Researcher: How does a binder grip a surface crowded with both acidic and basic side chains, where a charge that suits one neighbour may repel the next? That is the problem on the RRM domain of the pre-mRNA-splicing factor cwf2 from Schizosaccharomyces pombe.

The target sequence is: YTLYVGGITPTDDIEEIVSRHFAEWGDIERIRVLNSRGIAFITYLNEANAQFAKEAMAHQSLDHDECLNVRWATT

The starting nanobody is: DVQLVESGGGLVQPGGSLRLSCAASGDIYSIIRMGWYRQAPGKQRELVATIWKSGIIKYADSVKGRFTISRDNAKNTVYLQMNSLRPEDTAVYYCNALVLTPDSDIDAYWGQGTLVTVSS

In silico complex, binder last:
């Protein structure tokens, strides 16, 4: 139940920013942030919550006028 | 490895107060969020309150104005002050944390729960 999220603004507090916005849609199991690339992988405990997050967060912004690219992670 | 230990639950009369504590220990690089969930018998677990590393706080609508979340960063401990308790607040309260470990992943951790019973 892992999402790929691209288009994130790299900042010193990227971990909290990503976690805070994506936790709105359900309980988080794990988040991996690749700050230099502006991407993250977000794993939800519940598949339905991951699907809702994907639909809700596509093309949205976090704290910095982003336009997020949200996809299912491969595999 | 990270452990969360809750304390402070118990039996209280309606209108009473309790203070819950949750201490995080283990291999912690940074705590991204700590907070409280609760689960009443026969119901789904629901969010009660969270506090983020930046100090941003969120409450469930049902507890706003009655519950206060706070933390002590030196002790990696979060507190939930519960005032004006109602029978509807009866539940097992679980501590939850999003923790960045030295391995660079942010993982979720859960405590084992502490029971709060509000009964006249």
């Amino acid at each position: 139940y892992t999402l790929y999220v691209g288009g994130i603004t790299p900042t010193d507090d990227i971990e909290e920013i990503v976690s805070r916005h994506f936790a709105e849609w359900g309980d988080i199991e794990r988040i991996r942030v690749l700050n230099s690339r502006g991407i993250a992988f977000i794993t939800y405990l519940n598949e339905a919550n991951a699907q809702f997050a994907k639909e809700a967060m596509a093309h949205q912004s976090l704290d910095h006028d982003e336009c997020l690219n949200v996809r299912w992670a491969t595999t | 490895d990270v452990q969360l230990v809750e304390s402070g639950g118990g039996l209280v009369q309606p209108g009473g107060s309790l203070r819950l504590s949750c201490a995080a220990s283990g291999d912690i690089y940074s705590i991204i969020r700590m907070g409280w969930y609760r689960q009443a018998p026969g119901k789904q677990r629901e969010l009660v309150a969270t506090i983020w590393k930046s100090g941003i706080i969120k409450y469930a609508d049902s507890v706003k104005g009655r519950f206060t979340i706070s933390r002590d960063n030196a002790k990696n401990t979060v507190y939930l002050q519960m005032n004006s308790l109602r029978p509807e607040d009866t539940a097992v309260y679980y501590c939850n944390a999003l923790v960045l470990t030295p391995d660079s992943d942010i993982d979720a951790y859960w405590g084992q729960g502490t029971l709060v019973t509000v009964s006249s």

Modeller: All structures and binding effects here are computed predictions, not measurements. Numbering is sequential along each chain rather than by an antibody scheme. The binder's CDR2 lies against the target helix carrying E16, R20 and E24, while CDR3 pairs with the target strand around E29 and I31. Each mutant alters the parent, meaning the best binder so far, and is compared with it.

Researcher: What comes of W to R at position 52, D to W at position 105 and A to N at position 108?

Modeller: Together they are predicted to weaken binding greatly. The parent's W52 covers target E16, S19, R20 and A23, while its D105 and A108 meet the strand. The mutant has no reliable pose, so the cause is unresolved.

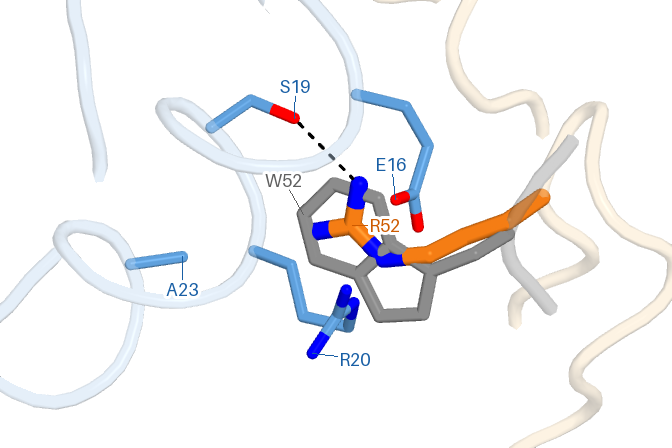
W to R at position 52 beside target E16, S19, R20 and A23, with the old side chain gray, the new orange and target residues blue. Throughout, dashed lines are the polar contacts of just the one model drawn; a bond that most other predictions lack is treated as absent in the text.

Researcher: And K to V at position 58 with A to R at position 108?

Modeller: This pair is predicted to weaken binding. Valine cannot keep K58's salt bridge to target E24, and arginine may crowd the backbone pairing with target E29, although the mutant's placement is uncertain.

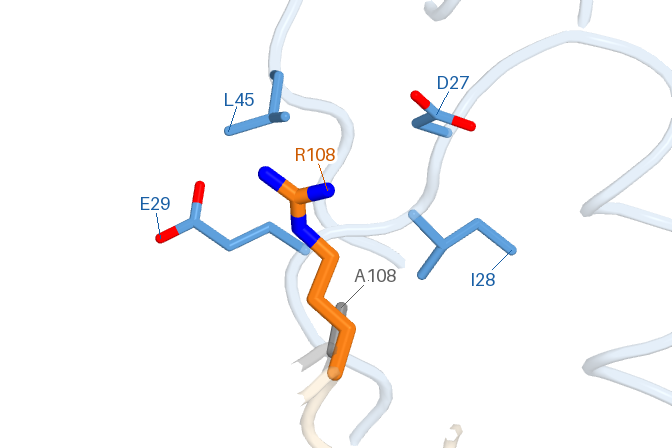
A to R at position 108 with target D27, I28, E29 and L45.

Researcher: What about S to A at position 54?

Modeller: That replacement is predicted to weaken binding. The parent's S54 hydrogen bonds to target E16 through both backbone and side chain. No dependable pose emerges, but losing the hydroxyl is a plausible cause.

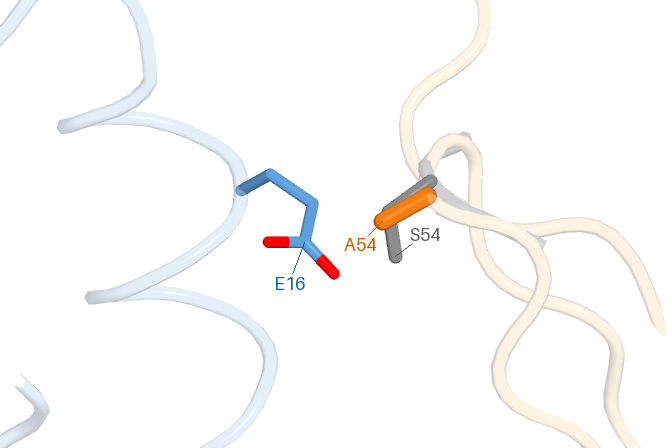
S to A at position 54 beside target E16.

Researcher: Take R to K at position 33, L to I at position 100 and I to S at position 106.

Modeller: Binding is predicted to weaken. The parent's R33 and L100 only graze the target, whereas I106 rests against target E15 and I31. Small, polar serine may give up that packing, though the mutant's contacts are unclear.

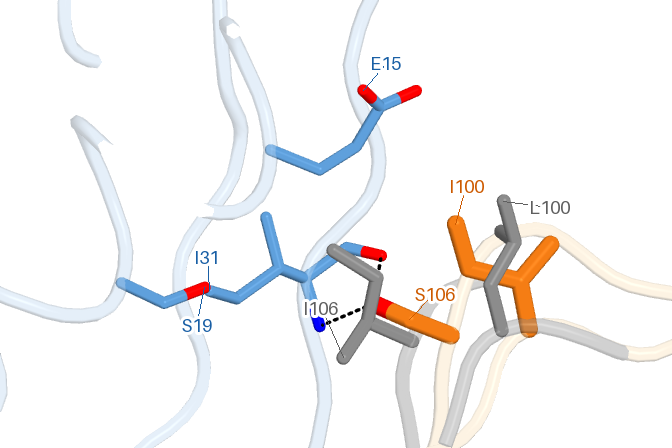
I to S at position 106 and L to I at position 100, with target E15, S19 and I31.

Researcher: How about I to V at position 32 and I to Y at position 106?

Modeller: They are predicted to weaken binding sharply. Both parent isoleucines touch target E15. Valine may fall short and tyrosine may be too bulky, but without a trustworthy pose these remain guesses.

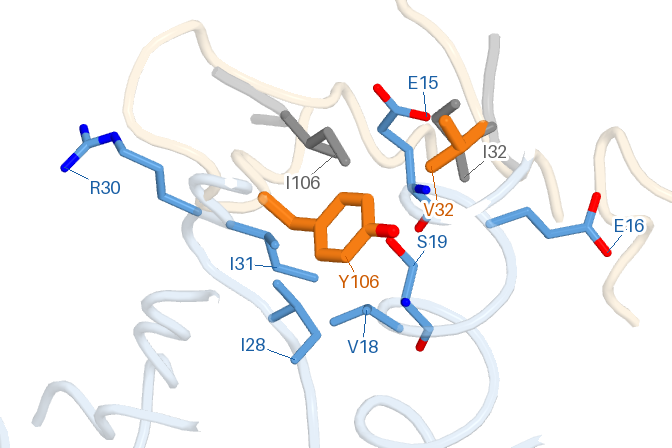
I to Y at position 106 and I to V at position 32, overlaid on the parent's pose near target E15, E16 and I31.

Researcher: What of S to T at position 54, L to M at position 98 and L to V at position 100?

Modeller: These are predicted to weaken binding greatly, conservative as they look. In the parent, S54 bonds to target E16 and L98 leans on target I28. The mutant cannot be placed confidently, and the contacts don't explain so large a loss.

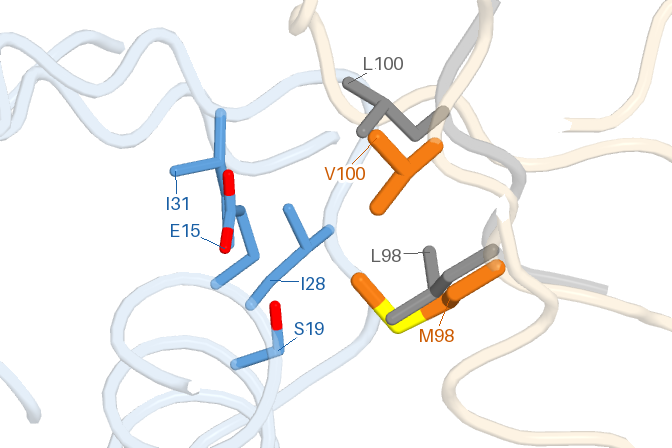
L to M at position 98 and L to V at position 100, with target E15, S19, I28 and I31.

Researcher: And S to R at position 54 with D to N at position 105?

Modeller: Binding is predicted to stay about the same, so the parent stands. R54 trades serine's hydrogen bonds for salt bridges to target D13 and D63, but approaches the positive target R20. N105 gains a hydrogen bond to target R32, while binder K53 loses its bond to E16. Gains and losses may cancel.

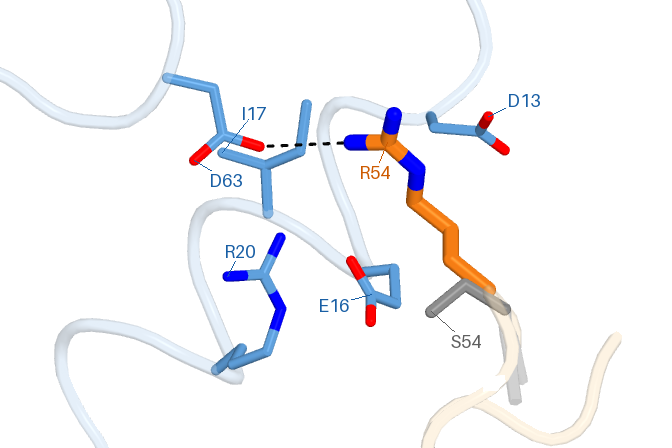
S to R at position 54 among target D13, E16, I17, R20 and D63.

Researcher: What follows from S to G at position 54 and L to F at position 100?

Modeller: The combination is predicted to weaken binding severely. Glycine removes the hydroxyl that bonds to target E16, and phenylalanine adds bulk near target E15. With no settled pose, either could be responsible.

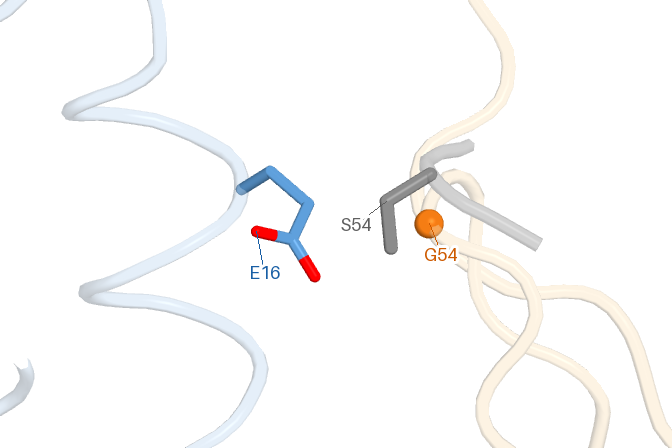
S to G at position 54 beside target E16.

Researcher: Consider K to R at position 53 with S to P at position 54.

Modeller: That is predicted to weaken binding. Both parent residues make backbone hydrogen bonds to target E16. Proline lacks an amide hydrogen and may distort this turn, though the new geometry is uncertain.

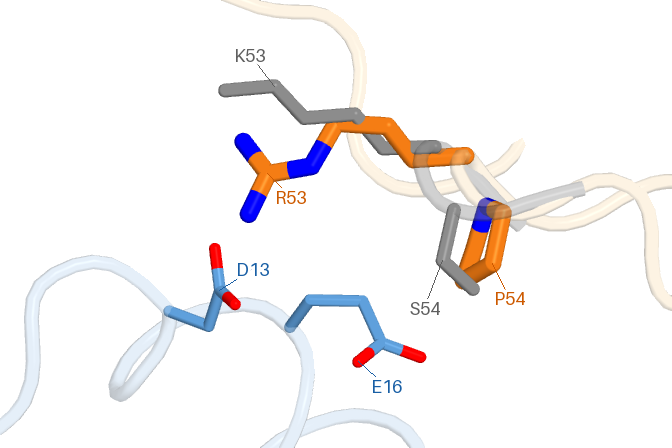
K to R at position 53 and S to P at position 54, with target D13 and E16.

Researcher: And K to T at position 53 with S to H at position 54?

Modeller: These too are predicted to weaken binding. The mutant has no clear placement, but a branched threonine and a histidine ring may fit poorly where the parent's turn holds target E16.

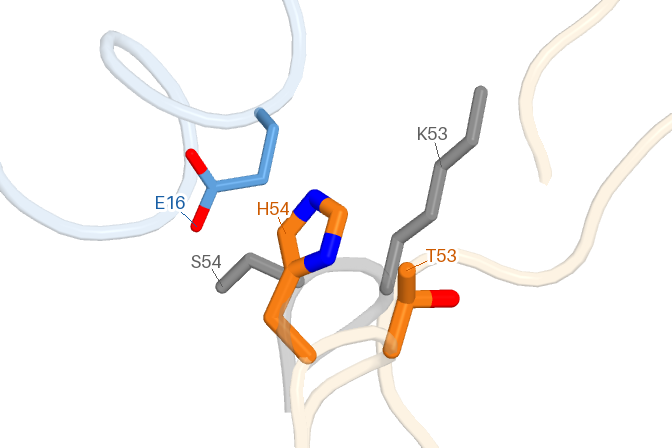
S to H at position 54 and K to T at position 53, beside target E16.

Researcher: What does D to Y at position 107 do?

Modeller: It is predicted to strengthen binding, and this mutant becomes the parent. A salt bridge to target R30 gives way to tyrosine packing against that arginine. Binder D105 also settles against target R32, while binder Y37 loses its hydrogen bond to target D27. Arginine's flat end suits an aromatic ring, which may be worth more here than an ion pair competing with water.

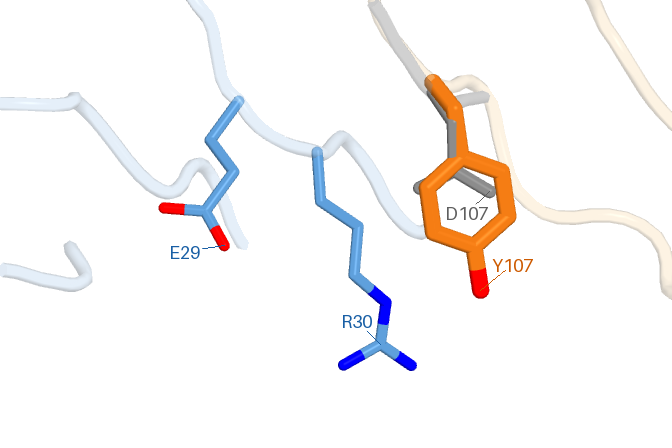
D to Y at position 107 with target E29 and R30.

Researcher: What about W to T at position 52?

Modeller: On this parent, it is predicted to weaken binding greatly. Tryptophan spans target E16, S19 and R20. The much smaller threonine probably leaves part of that surface uncovered, though no reliable pose confirms it.

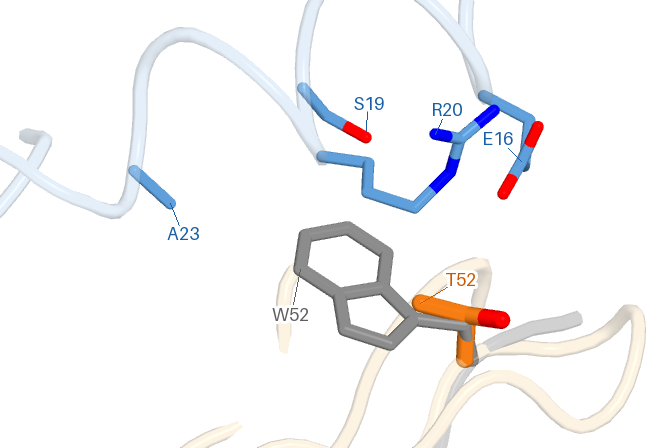
W to T at position 52 with target E16, S19, R20 and A23.

Researcher: And W to T at position 52, L to F at position 98 and D to W at position 105?

Modeller: Again binding is predicted to weaken greatly. The mutant gives up W52's broad helix contact and D105's salt bridges to target R30 and R32. Where its new rings sit is unresolved.

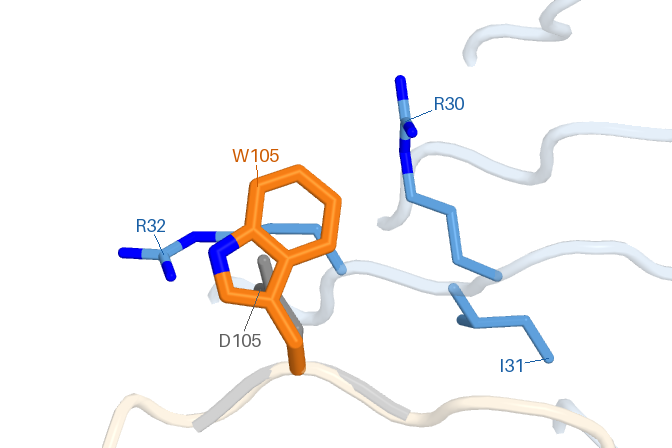
D to W at position 105 with target R30, I31 and R32.

Researcher: Take S to E at position 54, L to G at position 100 and I to F at position 106.

Modeller: This set is predicted to weaken binding sharply. Glutamate may repel target E16, glycine removes the side chain now touching target E15, and phenylalanine may crowd target I31. These are inferences from the parent, since the mutant lacks a credible pose.

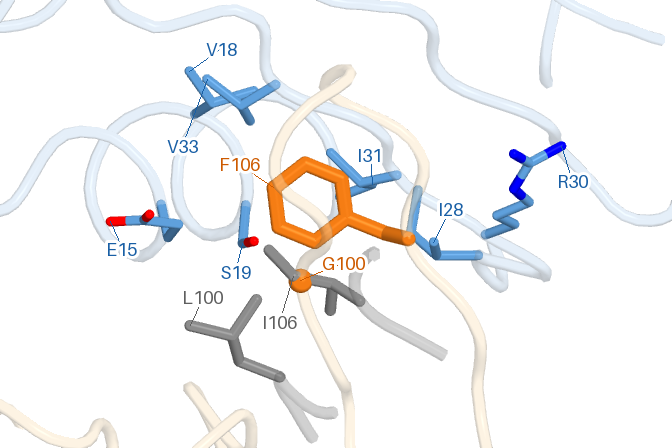
I to F at position 106 and L to G at position 100, overlaid on the parent's pose near target E15, V18 and I31.

Researcher: How do I to L at position 32 and D to W at position 105 fare?

Modeller: They are predicted to strengthen binding, and both pass into the parent. L32 keeps the contacts with target E15 and E16. W105 exchanges salt bridges for packing across target R30, I31 and R32. Binder D103 gains a backbone hydrogen bond with R32, while binder K53 loses its own with E16. Broader coverage of the strand may help, but neither replacement is isolated.

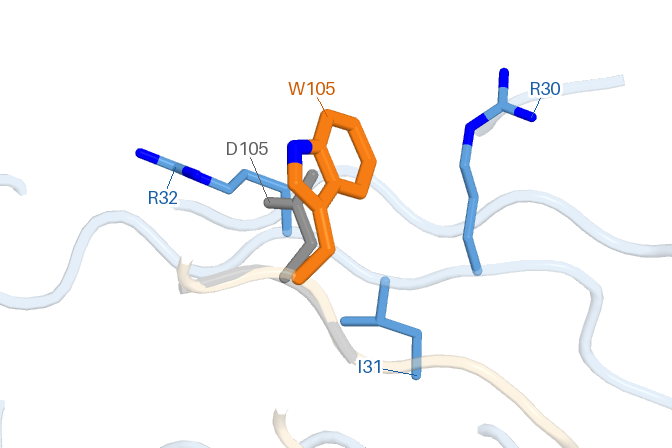
D to W at position 105 beside target R30, I31 and R32.

Researcher: What of I to L at position 56 with L to G at position 98?

Modeller: The pair is predicted to weaken binding greatly. L56 still meets target R20, but G98 loses leucine's contact with target I28, and binder W105 slips off target I31. A new backbone bond between binder S104 and target V33 apparently cannot compensate. The missing side chain at position 98 seems the likelier cause.

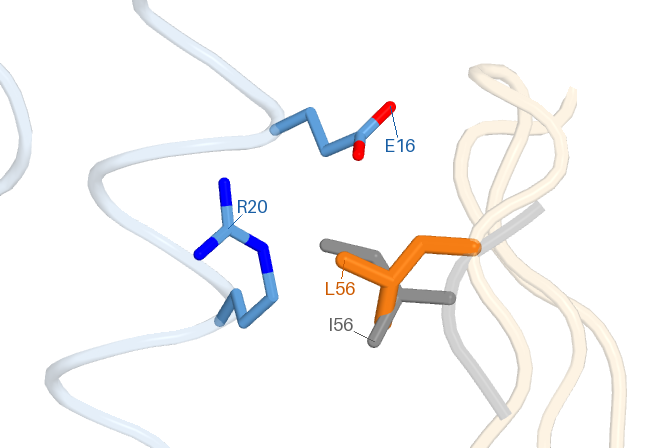
I to L at position 56 with target E16 and R20.

Researcher: And L to Y at position 32, D to S at position 103 and I to N at position 106?

Modeller: Binding is predicted to weaken severely. Asparagine puts a polar group where isoleucine meets target I31, tyrosine adds bulk near target E15 and E16, and serine may shift the loop by target R32. The pose is too uncertain to separate these possibilities.

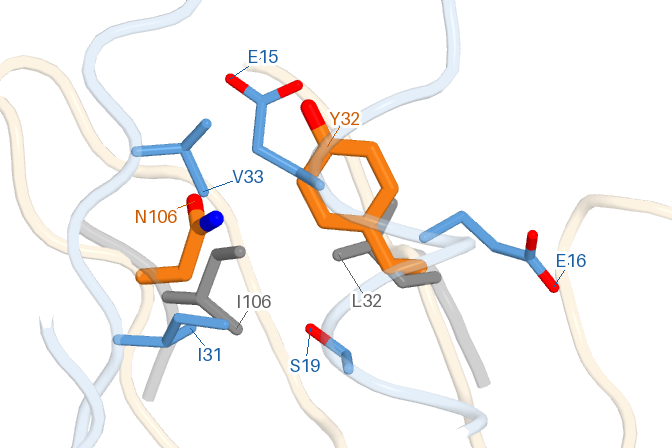
I to N at position 106 and L to Y at position 32, with target E15, E16 and I31.

Researcher: What comes of R to M at position 33, W to T at position 52 and L to F at position 98?

Modeller: Together they are predicted to strengthen binding, giving a new parent. Where R33 only brushes target A23, M33 lies against target R20. T52 loses tryptophan's contact with target S19 but hydrogen bonds to E16. F98 reaches beyond target I28 to S19, A23 and I31, although binder L100 leaves target E15. Phenylalanine may fill space that tryptophan vacates. Yet the earlier mutant with T52, F98 and W105 fares badly, and differs only in having I32 and R33. This suggests the arrangement needs M33, L32 or both.

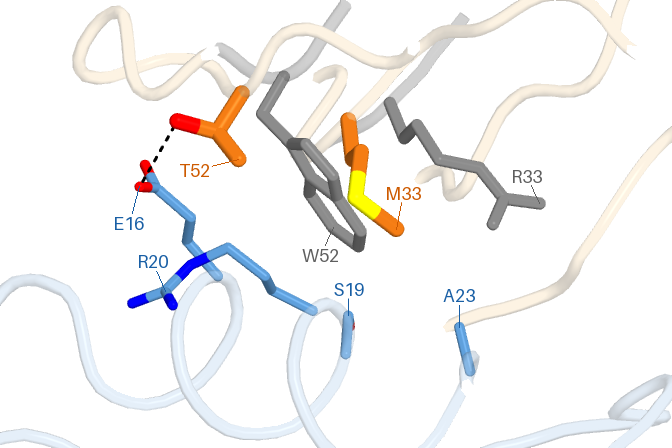
W to T at position 52 and R to M at position 33, with target E16, S19, R20 and A23.

Researcher: And T to E at position 52 with K to R at position 58?

Modeller: Those replacements are predicted to weaken binding greatly. E52 forms a salt bridge with target R20, but puts a negative charge beside target E16 in place of a hydrogen bond. R58 loses the salt bridge to target E24 and approaches R20, which binder I56 no longer touches. Repulsion at both positions may outweigh the new ion pair.

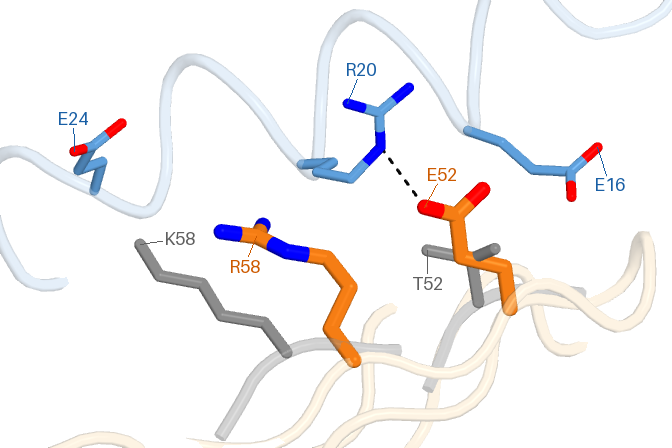
T to E at position 52 and K to R at position 58, with target E16, R20 and E24.

Researcher: Which design comes out best overall?

Modeller: The one carrying L32, M33, T52, F98, W105 and Y107. It is predicted to bind far more strongly than the start, with moderate confidence in the modelled interface.

Its sequence is: DVQLVESGGGLVQPGGSLRLSCAASGDIYSILMMGWYRQAPGKQRELVATITKSGIIKYADSVKGRFTISRDNAKNTVYLQMNSLRPEDTAVYYCNAFVLTPDSWIYAYWGQGTLVTVSS

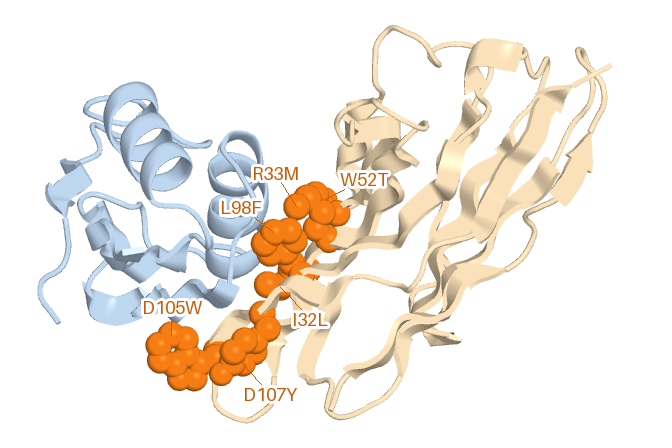
The whole final complex, with the target pale blue, the binder pale orange and side chains that differ from the start as orange spheres.

Researcher: So what does this target want from a binder?

Modeller: The predictions favor covering its charged side chains with uncharged ones while keeping a few well-placed polar partners. Along the strand, that means aromatic rings at binder positions 105 and 107 against the target's arginines, and isoleucine at 106, paired backbone to backbone with target I31. Along the helix, they favor hydrophobic L32, M33 and F98 with the small, hydrogen-bonding T52, taken as a set. Binder S54 supplies a hydroxyl for target E16, while binder K58 and R45 keep salt bridges to target E24 and D27, respectively.

They disfavor shrinking position 52 on its own or simply removing the hydroxyl at 54. Judging from combined replacements, they also disfavor glycine at 98, polar or aromatic residues at 106, and a new charge at 52 or a shifted one at 58 that lands beside a like charge on the target.